# Variants of an antibody Fv against a Shewanella DUF7716 protein

The target is a DUF7716 domain-containing protein from Shewanella, possibly a single domain of it.

Target sequence: MRLTLTLETLLSQLGSFSWHLDVYKALEQPLNPTMAVLIIDDELEEERDQQDDPLDPQTQGYQYFLSIADLQSIKANLEQQMPNATLHDLIHAVSYYDQTDAYMNLES

Starting Fv: VH: QVQLVQSGAEVKKPGASVKVSCKASGYVSLFLPMHWVRQAPGQGLEWMGYIIAGLGSPKYNEKFKGKATMTSDTSASTAYMELSSLRSDDTAVYYCARPADPEKFASYWGQGTTVTVSS VL: DIVMTQSPSTLSASVGDRVTITCKASQSIKNWLAWYQQKPGKAPKLLISDASTLQSGVPSRFSGSGSGTEFTLTISSLQPDDFATYFCQQDDKGSVTFGQGTKLEIK

Predicted structure:
Amino acid sequence: MRLTLTLETLLSQLGSFSWHLDVYKALEQPLNPTMAVLIIDDELEEERDQQDDPLDPQTQGYQYFLSIADLQSIKANLEQQMPNATLHDLIHAVSYYDQTDAYMNLES
Amino acid sequence: QVQLVQSGAEVKKPGASVKVSCKASGYVSLFLPMHWVRQAPGQGLEWMGYIIAGLGSPKYNEKFKGKATMTSDTSASTAYMELSSLRSDDTAVYYCARPADPEKFASYWGQGTTVTVSS
Amino acid sequence: DIVMTQSPSTLSASVGDRVTITCKASQSIKNWLAWYQQKPGKAPKLLISDASTLQSGVPSRFSGSGSGTEFTLTISSLQPDDFATYFCQQDDKGSVTFGQGTKLEIK
């Protein structure tokens, strides 16, 4: 059984999720706080495509997004630069990382 | 603050089964693992597997597939680990353990359940 | 599977000594390593997470270092309460491996 929650709920409670879990999101949606995300334990997924990604989330219209570990690292990096970062600041940092594969740098 | 309280010691004969419970008090996330770890007399710690209650299916160490069965009852905040077809070398202390939010590693441990298998 | 090898298996030391326990991984585990202390008849206690992060309530005489494949637990000045067995632990996508343990005994 798959768990679906909002992006804002996930990001507000990152420490409550095991670091090894993967997060999936709906295809073609820009990130927003109310979008649905799907939590997957990849170690338990058996059926996979040719890129070794689980098939079941794909049949529900979800694509791989980031791991919980990735999201925790993005949050830690952001908080080093902006100690009072809001949830919306975190969504921007996550979006930047998802698009560029790099941490957002608030200088320059 | 979380406490893990396990069921009491068990003495079993070879071939029997045993079910150990681990009840959590306080708030626990359904998306953090409950691990099971055994320690035979005079030996080190051996990881048996975990269950993430919110995701349902456990992950087993290959050594214990077919031997151990891990389940959870989220309404009772209780995890279970059942051992089947007991042998004398299953004699050990069995621990449940889980990480604290937001830690990766197990901050909370049950007190241990001694299972003795003797003829 | 990742194998964790601790050395030494047994260490004799006196109160006030500086001691070092080593843990080696069979392949790189980055900094994803924890140290536990266990006393007879008791559950393990988490001392250090992520190779070097000291847990709340753990005395500052404990420290951890290392990354990749080689990790060290150091106790800068042994106290009577520190005589115990120490385990390292790695976590590989939720799968866990412990070192075999190091028993720290009073000399």
């Amino acid at each position: 059984m798959r768990l679906t929650l909002t992006l804002e709920t996930l990001l507000s409670q990152l420490g409550s999720f095991s670091w090894h879990l993967d997060v999936y999101k709906a295809l073609e949606q820009p990130l927003n706080p109310t979008m649905a995300v799907l939590i997957i334990d990849d170690e338990l997924e058996e059926e996979r495509d040719q890129q070794d990604d689980p098939l079941d989330p794909q049949t529900q219209g979800y694509q791989y997004f980031l791991s919980i570990a990735d999201l925790q690292s993005i949050k830690a990096n952001l908080e080093q630069q902006m100690p009072n970062a809001t949830l919306h600041d975190l969504i921007h940092a996550v979006s930047y990382y998802d698009q560029t594969d790099a941490y957002m740098n608030l200088e320059s | 603050q979380v406490q893990l309280v396990q069921s009491g010691a068990e003495v079993k004969k070879p071939g029997a089964s045993v079910k150990v419970s681990c009840k959590a008090s306080g708030y626990v996330s359904l998306f953090l693992p409950m691990h099971w770890v055994r320690q035979a007399p005079g030996q080190g710690l051996e990881w048996m597997g975990y269950i993430i209650a919110g995701l349902g299916s456990p992950k087993y160490n290959e050594k214990f597939k077919g031997k151990a069965t891990m389940t959870s009852d989220t309404s009772a905040s209780t995890a279970y680990m059942e051992l089947s077809s007991l042998r004398s070398d299953d004699t050990a202390v069995y621990y449940c353990a889980r990480p604290a939010d937001p830690e990766k590693f197990a901050s909370y441990w049950g007190q241990g359940t001694t299972v003795t298998v003797s003829s | 599977d990742i194998v964790m090898t601790q050395s030494p298996s047994t260490l004799s030391a006196s109160v006030g000594d500086r001691v070092t326990i080593t843990c080696k991984a069979s392949q790189s585990i980055k900094n994803w390593l924890a140290w536990y202390q266990q006393k007879p008849g008791k559950a393990p206690k988490l001392l250090i997470s992520d190779a070097s992060t000291l847990q709340s309530g753990v005395p500052s005489r404990f420290s951890g270092s290392g990354s990749g494949t080689e990790f060290t637990l150091t106790i800068s000045s042994l106290q009577p309460d520190d005589f115990a067995t120490y385990f390292c632990q790695q976590d590989d996508k939720g799968s866990v491996t412990f070192g075999q343990g190091t028993k720290l005994e009073i000399k």

The site combines strand residue L3, a helix and loop running from G15 to L21, and an acidic loop around D41 and E43. Binder residues are marked VH or VL, unmarked residues belong to the target, and numbering is sequential along each chain. All structures and binding outcomes here are computed predictions, not measurements.

Each trial modifies the reference, the best design so far, which is initially the starting Fv.

## Trial 1: VH D101Q + VH K104F + VL G94Q

With these changes, predicted association deteriorates sharply. In the reference, VH D101 rests on G15 and hydrogen-bonds to S16, VH K104 lies against W19, and VL G94 grazes W19 and H20. The variant cannot be placed reliably, so contacts cannot identify the cause.

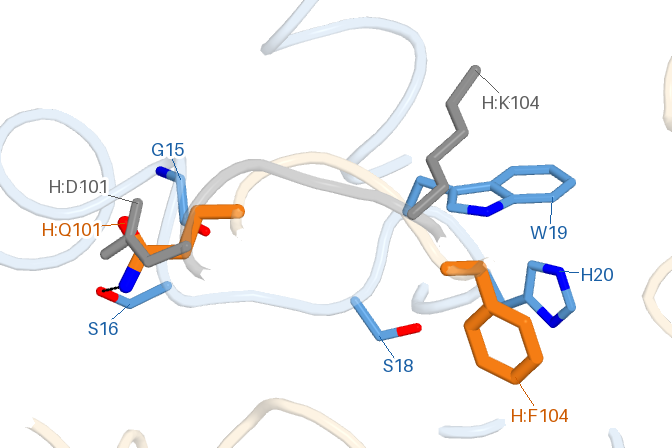
VH D101Q + VH K104F near G15, S16 and W19, with old side chains gray, new ones orange and target residues blue. Dashes in these pictures mark polar contacts in a single prediction; some don't hold up in repeat predictions, and the text doesn't count them.

## Trial 2: VH K59D + VL K93R

For VH K59D + VL K93R, modelled binding suffers badly. VH K59 originally forms a salt bridge with E43, which VL K93 also touches. No dependable pose emerges, but an aspartate facing the acidic loop plausibly brings repulsion.

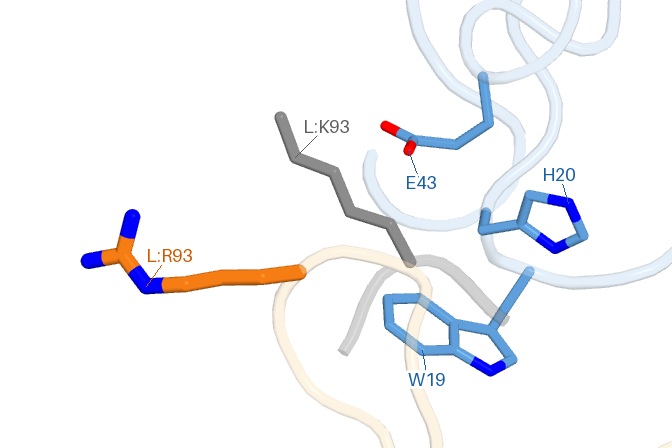
VL K93R overlaid on the reference pose, near W19, H20 and E43.

## Trial 3: VH P33Y + VH S57D + VL D91R

With this trio present, the binder's hold is expected to loosen greatly. Beforehand, VH P33 skims S18, VH S57 skims L44 and VL D91 sits against W19. Added bulk or altered charge could be responsible, but the new arrangement is uncertain.

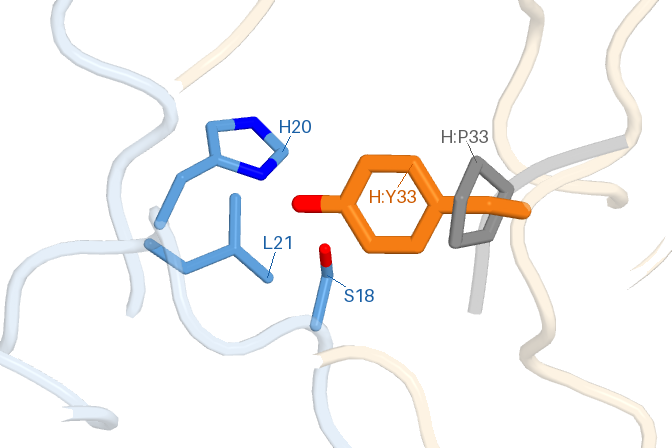
VH P33Y overlaid on the reference pose, near S18, H20 and L21.

## Trial 4: VH F31V + VH D101E

Carrying VH F31V + VH D101E, the binder has a far weaker predicted interaction than the reference. VH F31 nestles against L3 and F17 and pairs its backbone with that of S18. Valine may underfill that patch and glutamate may overreach S16, though no trustworthy pose supports either inference.

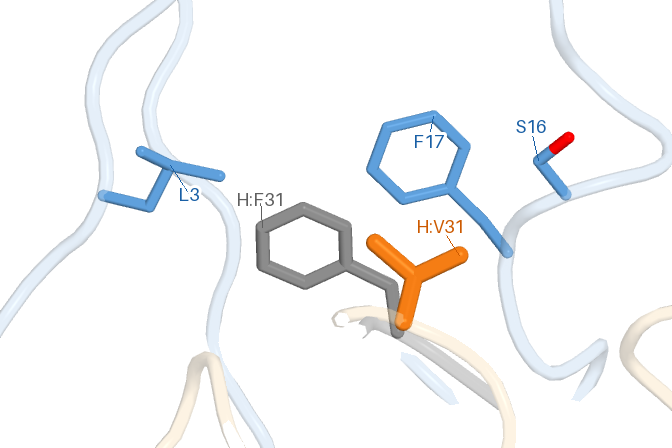
VH F31V overlaid on the reference pose, near L3, S16 and F17.

## Trial 5: VH F31Y + VL K93R

Variant VH F31Y + VL K93R shows essentially no change in predicted affinity and is not kept. Tyrosine preserves the L3 and F17 packing and the S18 backbone bond, suggesting that either aromatic ring fits. VL R93 only brushes E43, where lysine made closer contact.

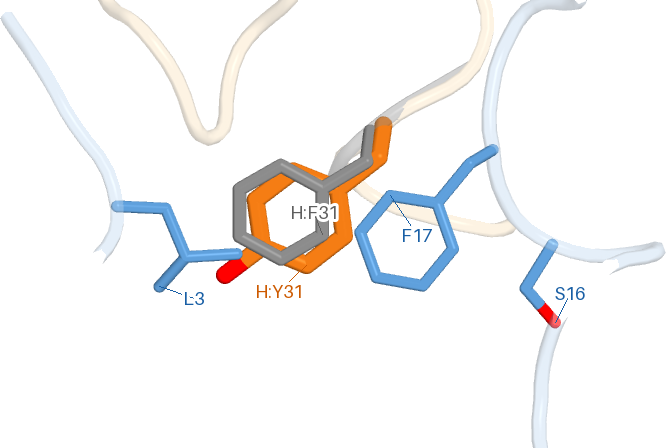
VH F31Y beside L3, S16 and F17.

## Trial 6: VH P102G + VL G94L

This variant is predicted to bind far better and becomes the reference. In CDR-H3, VH G102 replaces proline's packing against G15 with a backbone hydrogen bond, plausibly because glycine offers flexibility and the amide hydrogen that proline lacks. VL L94 now presses against H20.

Packing is lost between VH Y50 and H20, VL D91 and W19, and VL K93 and E43. Neither change is tested alone, so the credit cannot be divided.

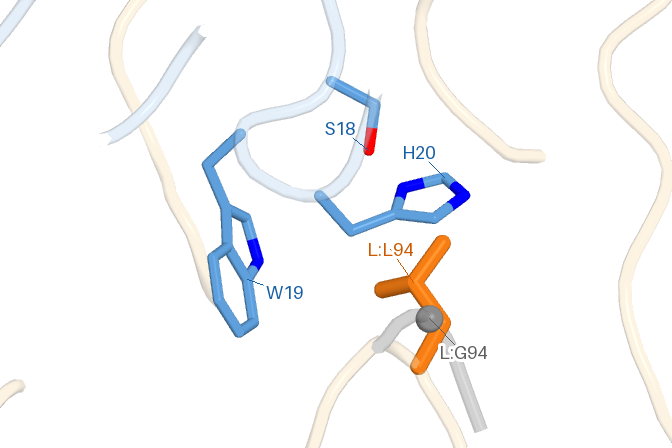
VL G94L beside S18, W19 and H20.

## Trial 7: VL S95R

With VL S95R, modelled association seems to hold, and the reference stays. Serine has no lasting contact, whereas arginine forms a salt bridge with E43. VH K59 loses its own bridge to E43, so the exchange may cancel out.

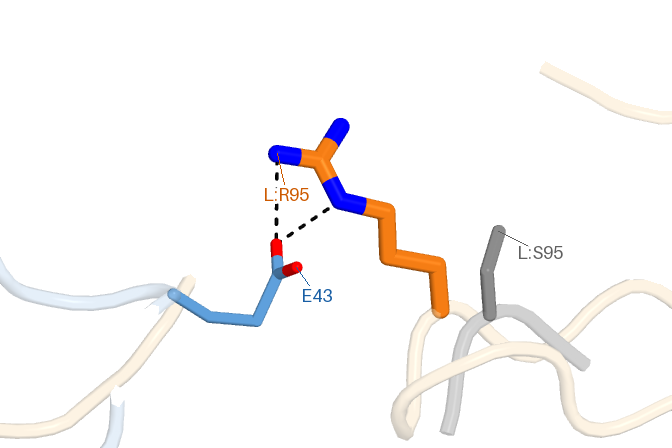
VL S95R beside E43.

## Trial 8: VH Y50N + VH K104V

For VH Y50N + VH K104V, predicted binding suffers heavily. The shorter VH N50 loses tyrosine's hydrogen bonds to H20 and D41, while VH V104 still meets W19. That points tentatively to the missing tyrosine. New contacts, including a salt bridge from VH K59 to D41, do not compensate.

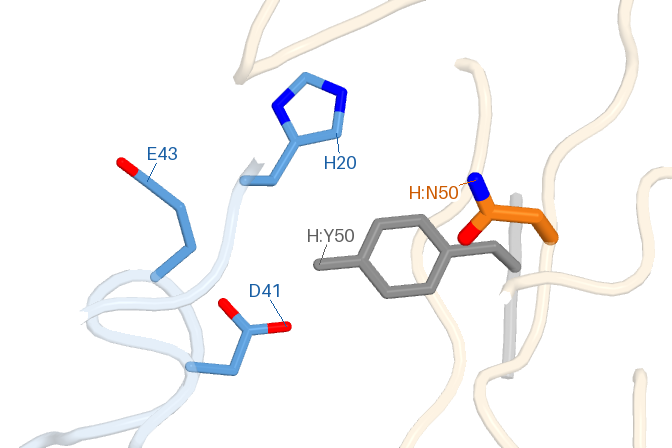
VH Y50N near H20, D41 and E43.

## Trial 9: VH P58I

Provided VH P58I is present, the binder's hold is expected to tighten, and the change is carried forward. Proline grazes L44, and isoleucine makes no persistent contact. However, neighbouring VH S57 now touches and hydrogen-bonds to D41, suggesting that replacing proline lets CDR-H2 settle differently.

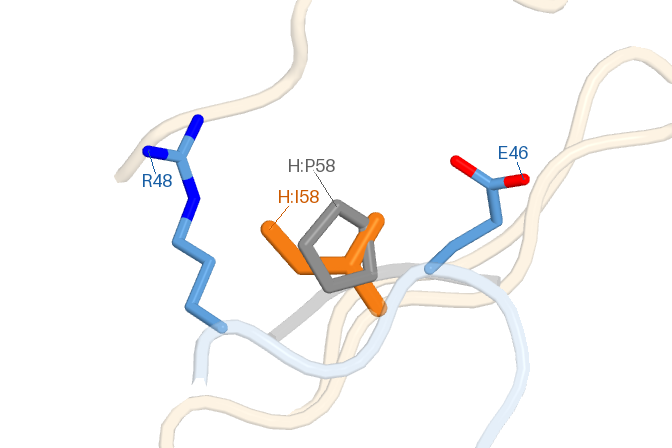
VH P58I with E46 and R48.

## Trial 10: VH G56A

Carrying VH G56A, the binder roughly matches the reference in predicted binding. Glycine and alanine both just reach M1, so the extra methyl appears to add little. The change is not kept.

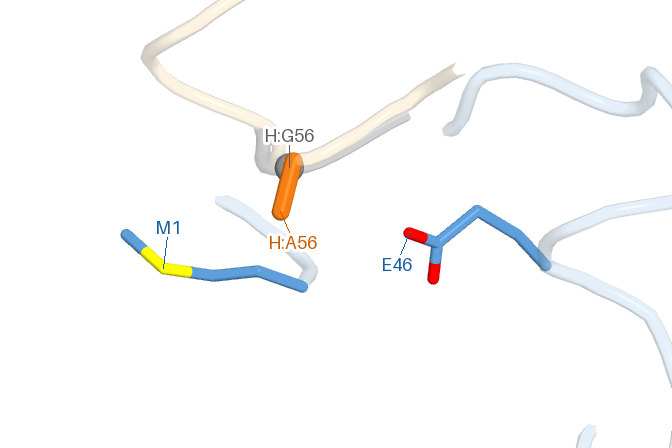
VH G56A with M1 and E46.

## Trial 11: VH S29G

Variant VH S29G shows a loss in computed affinity. Serine lies against S16 and hydrogen-bonds to its backbone. Glycine does neither, and VH D101 also loses its packing against G15. The small hydroxyl side chain probably helps seat the binder on this helix.

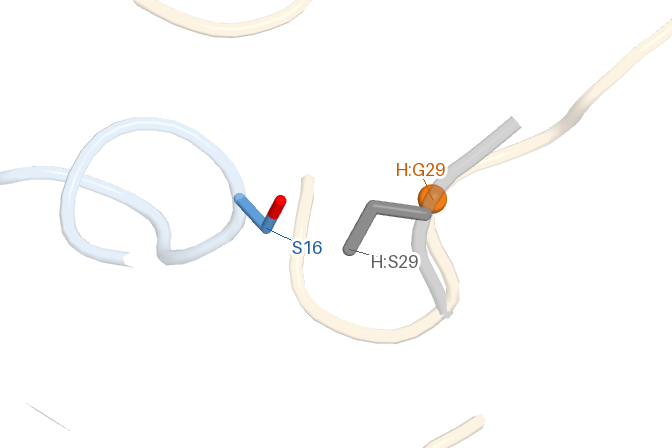
VH S29G near S16.

## Trial 12: VH I58A + VH K104S + VL L94G

This variant is predicted to bind much worse. VH A58 merely skims L44, VH S104 gives up most of lysine's contact with W19, and VL G94 loses the packing that leucine makes, by now against E43. Uncovering W19 is a plausible cause, but all three side chains shrink together.

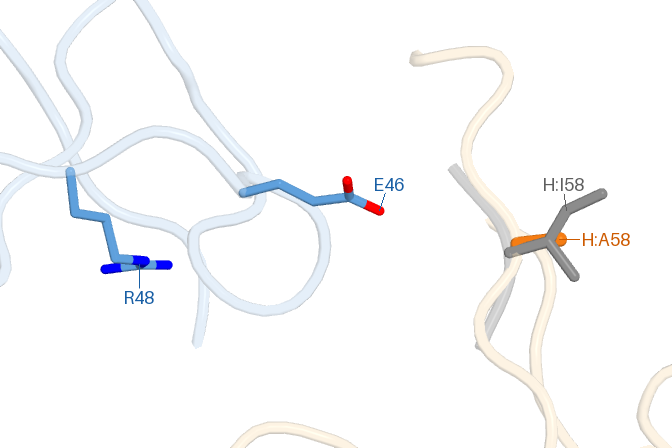
VH I58A with E46 and R48.

## Trial 13: VH S29I + VH Y50V

With VH S29I + VH Y50V, predicted association deteriorates steeply. VH I29 still touches S16 but lacks the hydroxyl that bonds to its backbone, and VH V50 loses the bond to D41. VH D101 also loses its S16 bond, so weakened polar anchoring is a likely explanation.

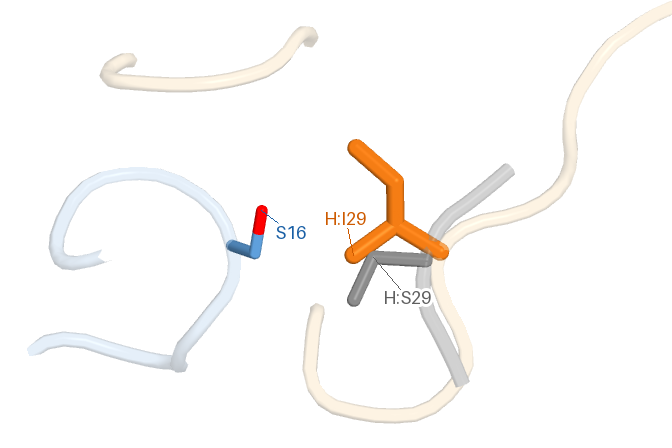
VH S29I beside S16.

## Trial 14: VH Y50K + VH K104M + VL D91F

Under these changes, modelled binding suffers. VH M104 and VL F91 both maintain packing against W19. However, the reference's hydrogen bonds from VH Y50 to D41 and from VL D91 to H20 disappear, which may explain the decline. Despite its charge, VH K50 forms no salt bridge with D41.

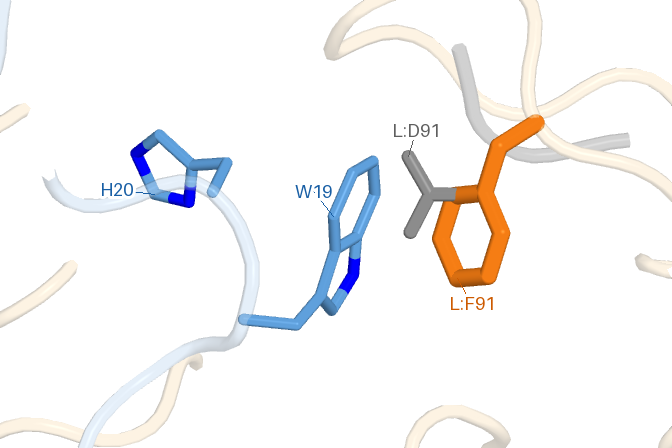
VL D91F beside W19 and H20.

## Trial 15: VL K93G + VL L94G + VL S95R

With all three present, the binder's hold is expected to tighten, and this variant becomes the reference. VL K93 and VL L94 give up packing against H20 and E43 respectively, while VL R95 lightly touches E43, L44 and E45. VH Y50 regains its packing against H20. A less crowded CDR-L3 with positive charge near the acidic loop may help, though these light contacts explain little.

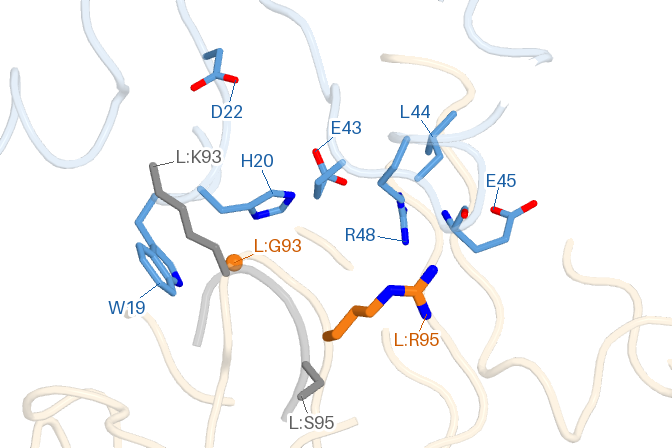
VL K93G + VL S95R near W19, H20, E43, L44 and E45.

## Trial 16: VH F31I + VH S57R + VH K104M

Carrying these changes, the binder has a much weaker predicted interaction than the reference. They replace the ring against L3 and F17, the serine bonded to D41 and the lysine against W19. Without a credible pose, their effects remain unresolved.

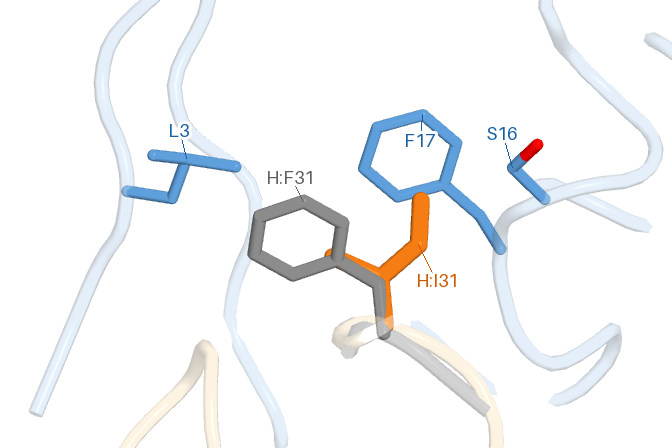
VH F31I overlaid on the reference pose, near L3, S16 and F17.

## Trial 17: VH P33Y + VH D101Y + VL R95K

This variant shows a large loss in predicted affinity. In the reference, VH P33 and VL R95 touch the target only lightly, while VH D101 bonds to S16. The tyrosines may crowd the stretch from G15 to S18, but the variant's placement is too uncertain to tell.

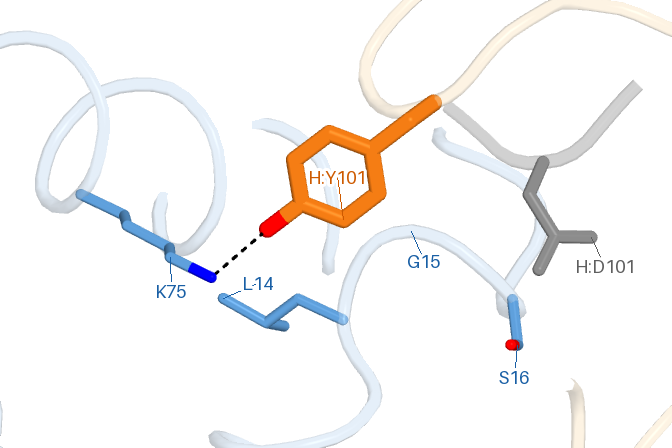
VH D101Y with L14, G15, S16 and K75.

## Trial 18: VH L32I + VH K104E

The VH L32I + VH K104E variant is predicted to bind far worse. VH I32 retains contact with S16, F17 and S18, and VH E104 with W19, yet VH D101 loses its hold on G15 and S16. A nearby negative charge or isoleucine's different branching might displace it.

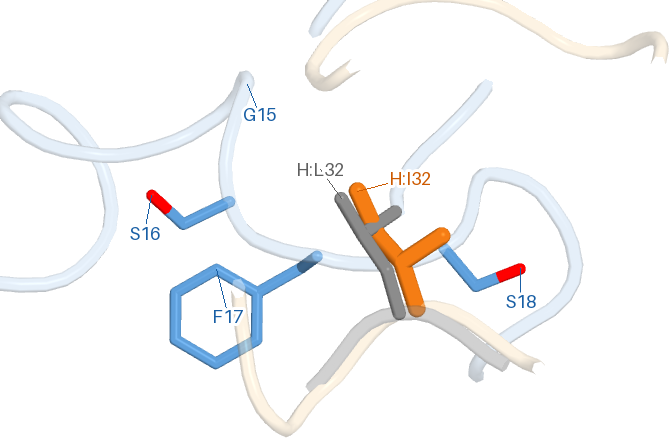
VH L32I beside G15, S16, F17 and S18.

## The final design

The best design comes from trial 15 and carries VH P58I + VH P102G + VL K93G + VL S95R, with VL position 94 back at glycine. It is predicted to bind far better than the start, with a confidently modelled interface.

Final Fv: VH: QVQLVQSGAEVKKPGASVKVSCKASGYVSLFLPMHWVRQAPGQGLEWMGYIIAGLGSIKYNEKFKGKATMTSDTSASTAYMELSSLRSDDTAVYYCARPADGEKFASYWGQGTTVTVSS VL: DIVMTQSPSTLSASVGDRVTITCKASQSIKNWLAWYQQKPGKAPKLLISDASTLQSGVPSRFSGSGSGTEFTLTISSLQPDDFATYFCQQDDGGRVTFGQGTKLEIK

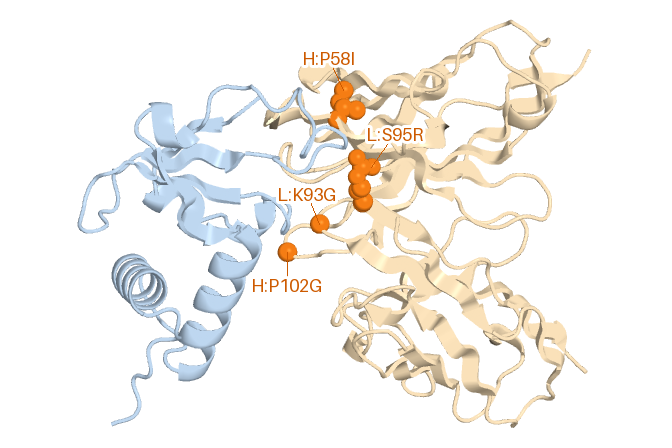
The final complex, with the target pale blue, the binder pale orange and side chains that differ from the start as orange spheres.

## What this target wants

Along G15 to S18, the predictions favor small hydrogen-bonding residues: VH S29, VH D101 and, through its backbone, VH G102. Beside them, they favor an aromatic ring at VH 31 against L3 and F17, with VH L32 packing alongside.

At H20 and the acidic loop, they favor hydroxyls from VH Y50 and VH S57, isoleucine over proline at VH 58, and a positive partner for E43 such as VH K59. W19 is covered by VH K104, VL W32 and VL D91.

The predictions argue against removing the VH S29 side chain. On the less certain evidence of combined changes, they also discourage replacing VH Y50 or VH D101, losing the ring at VH 31, putting tyrosine at VH 33, and making VH 59 or VH 104 acidic.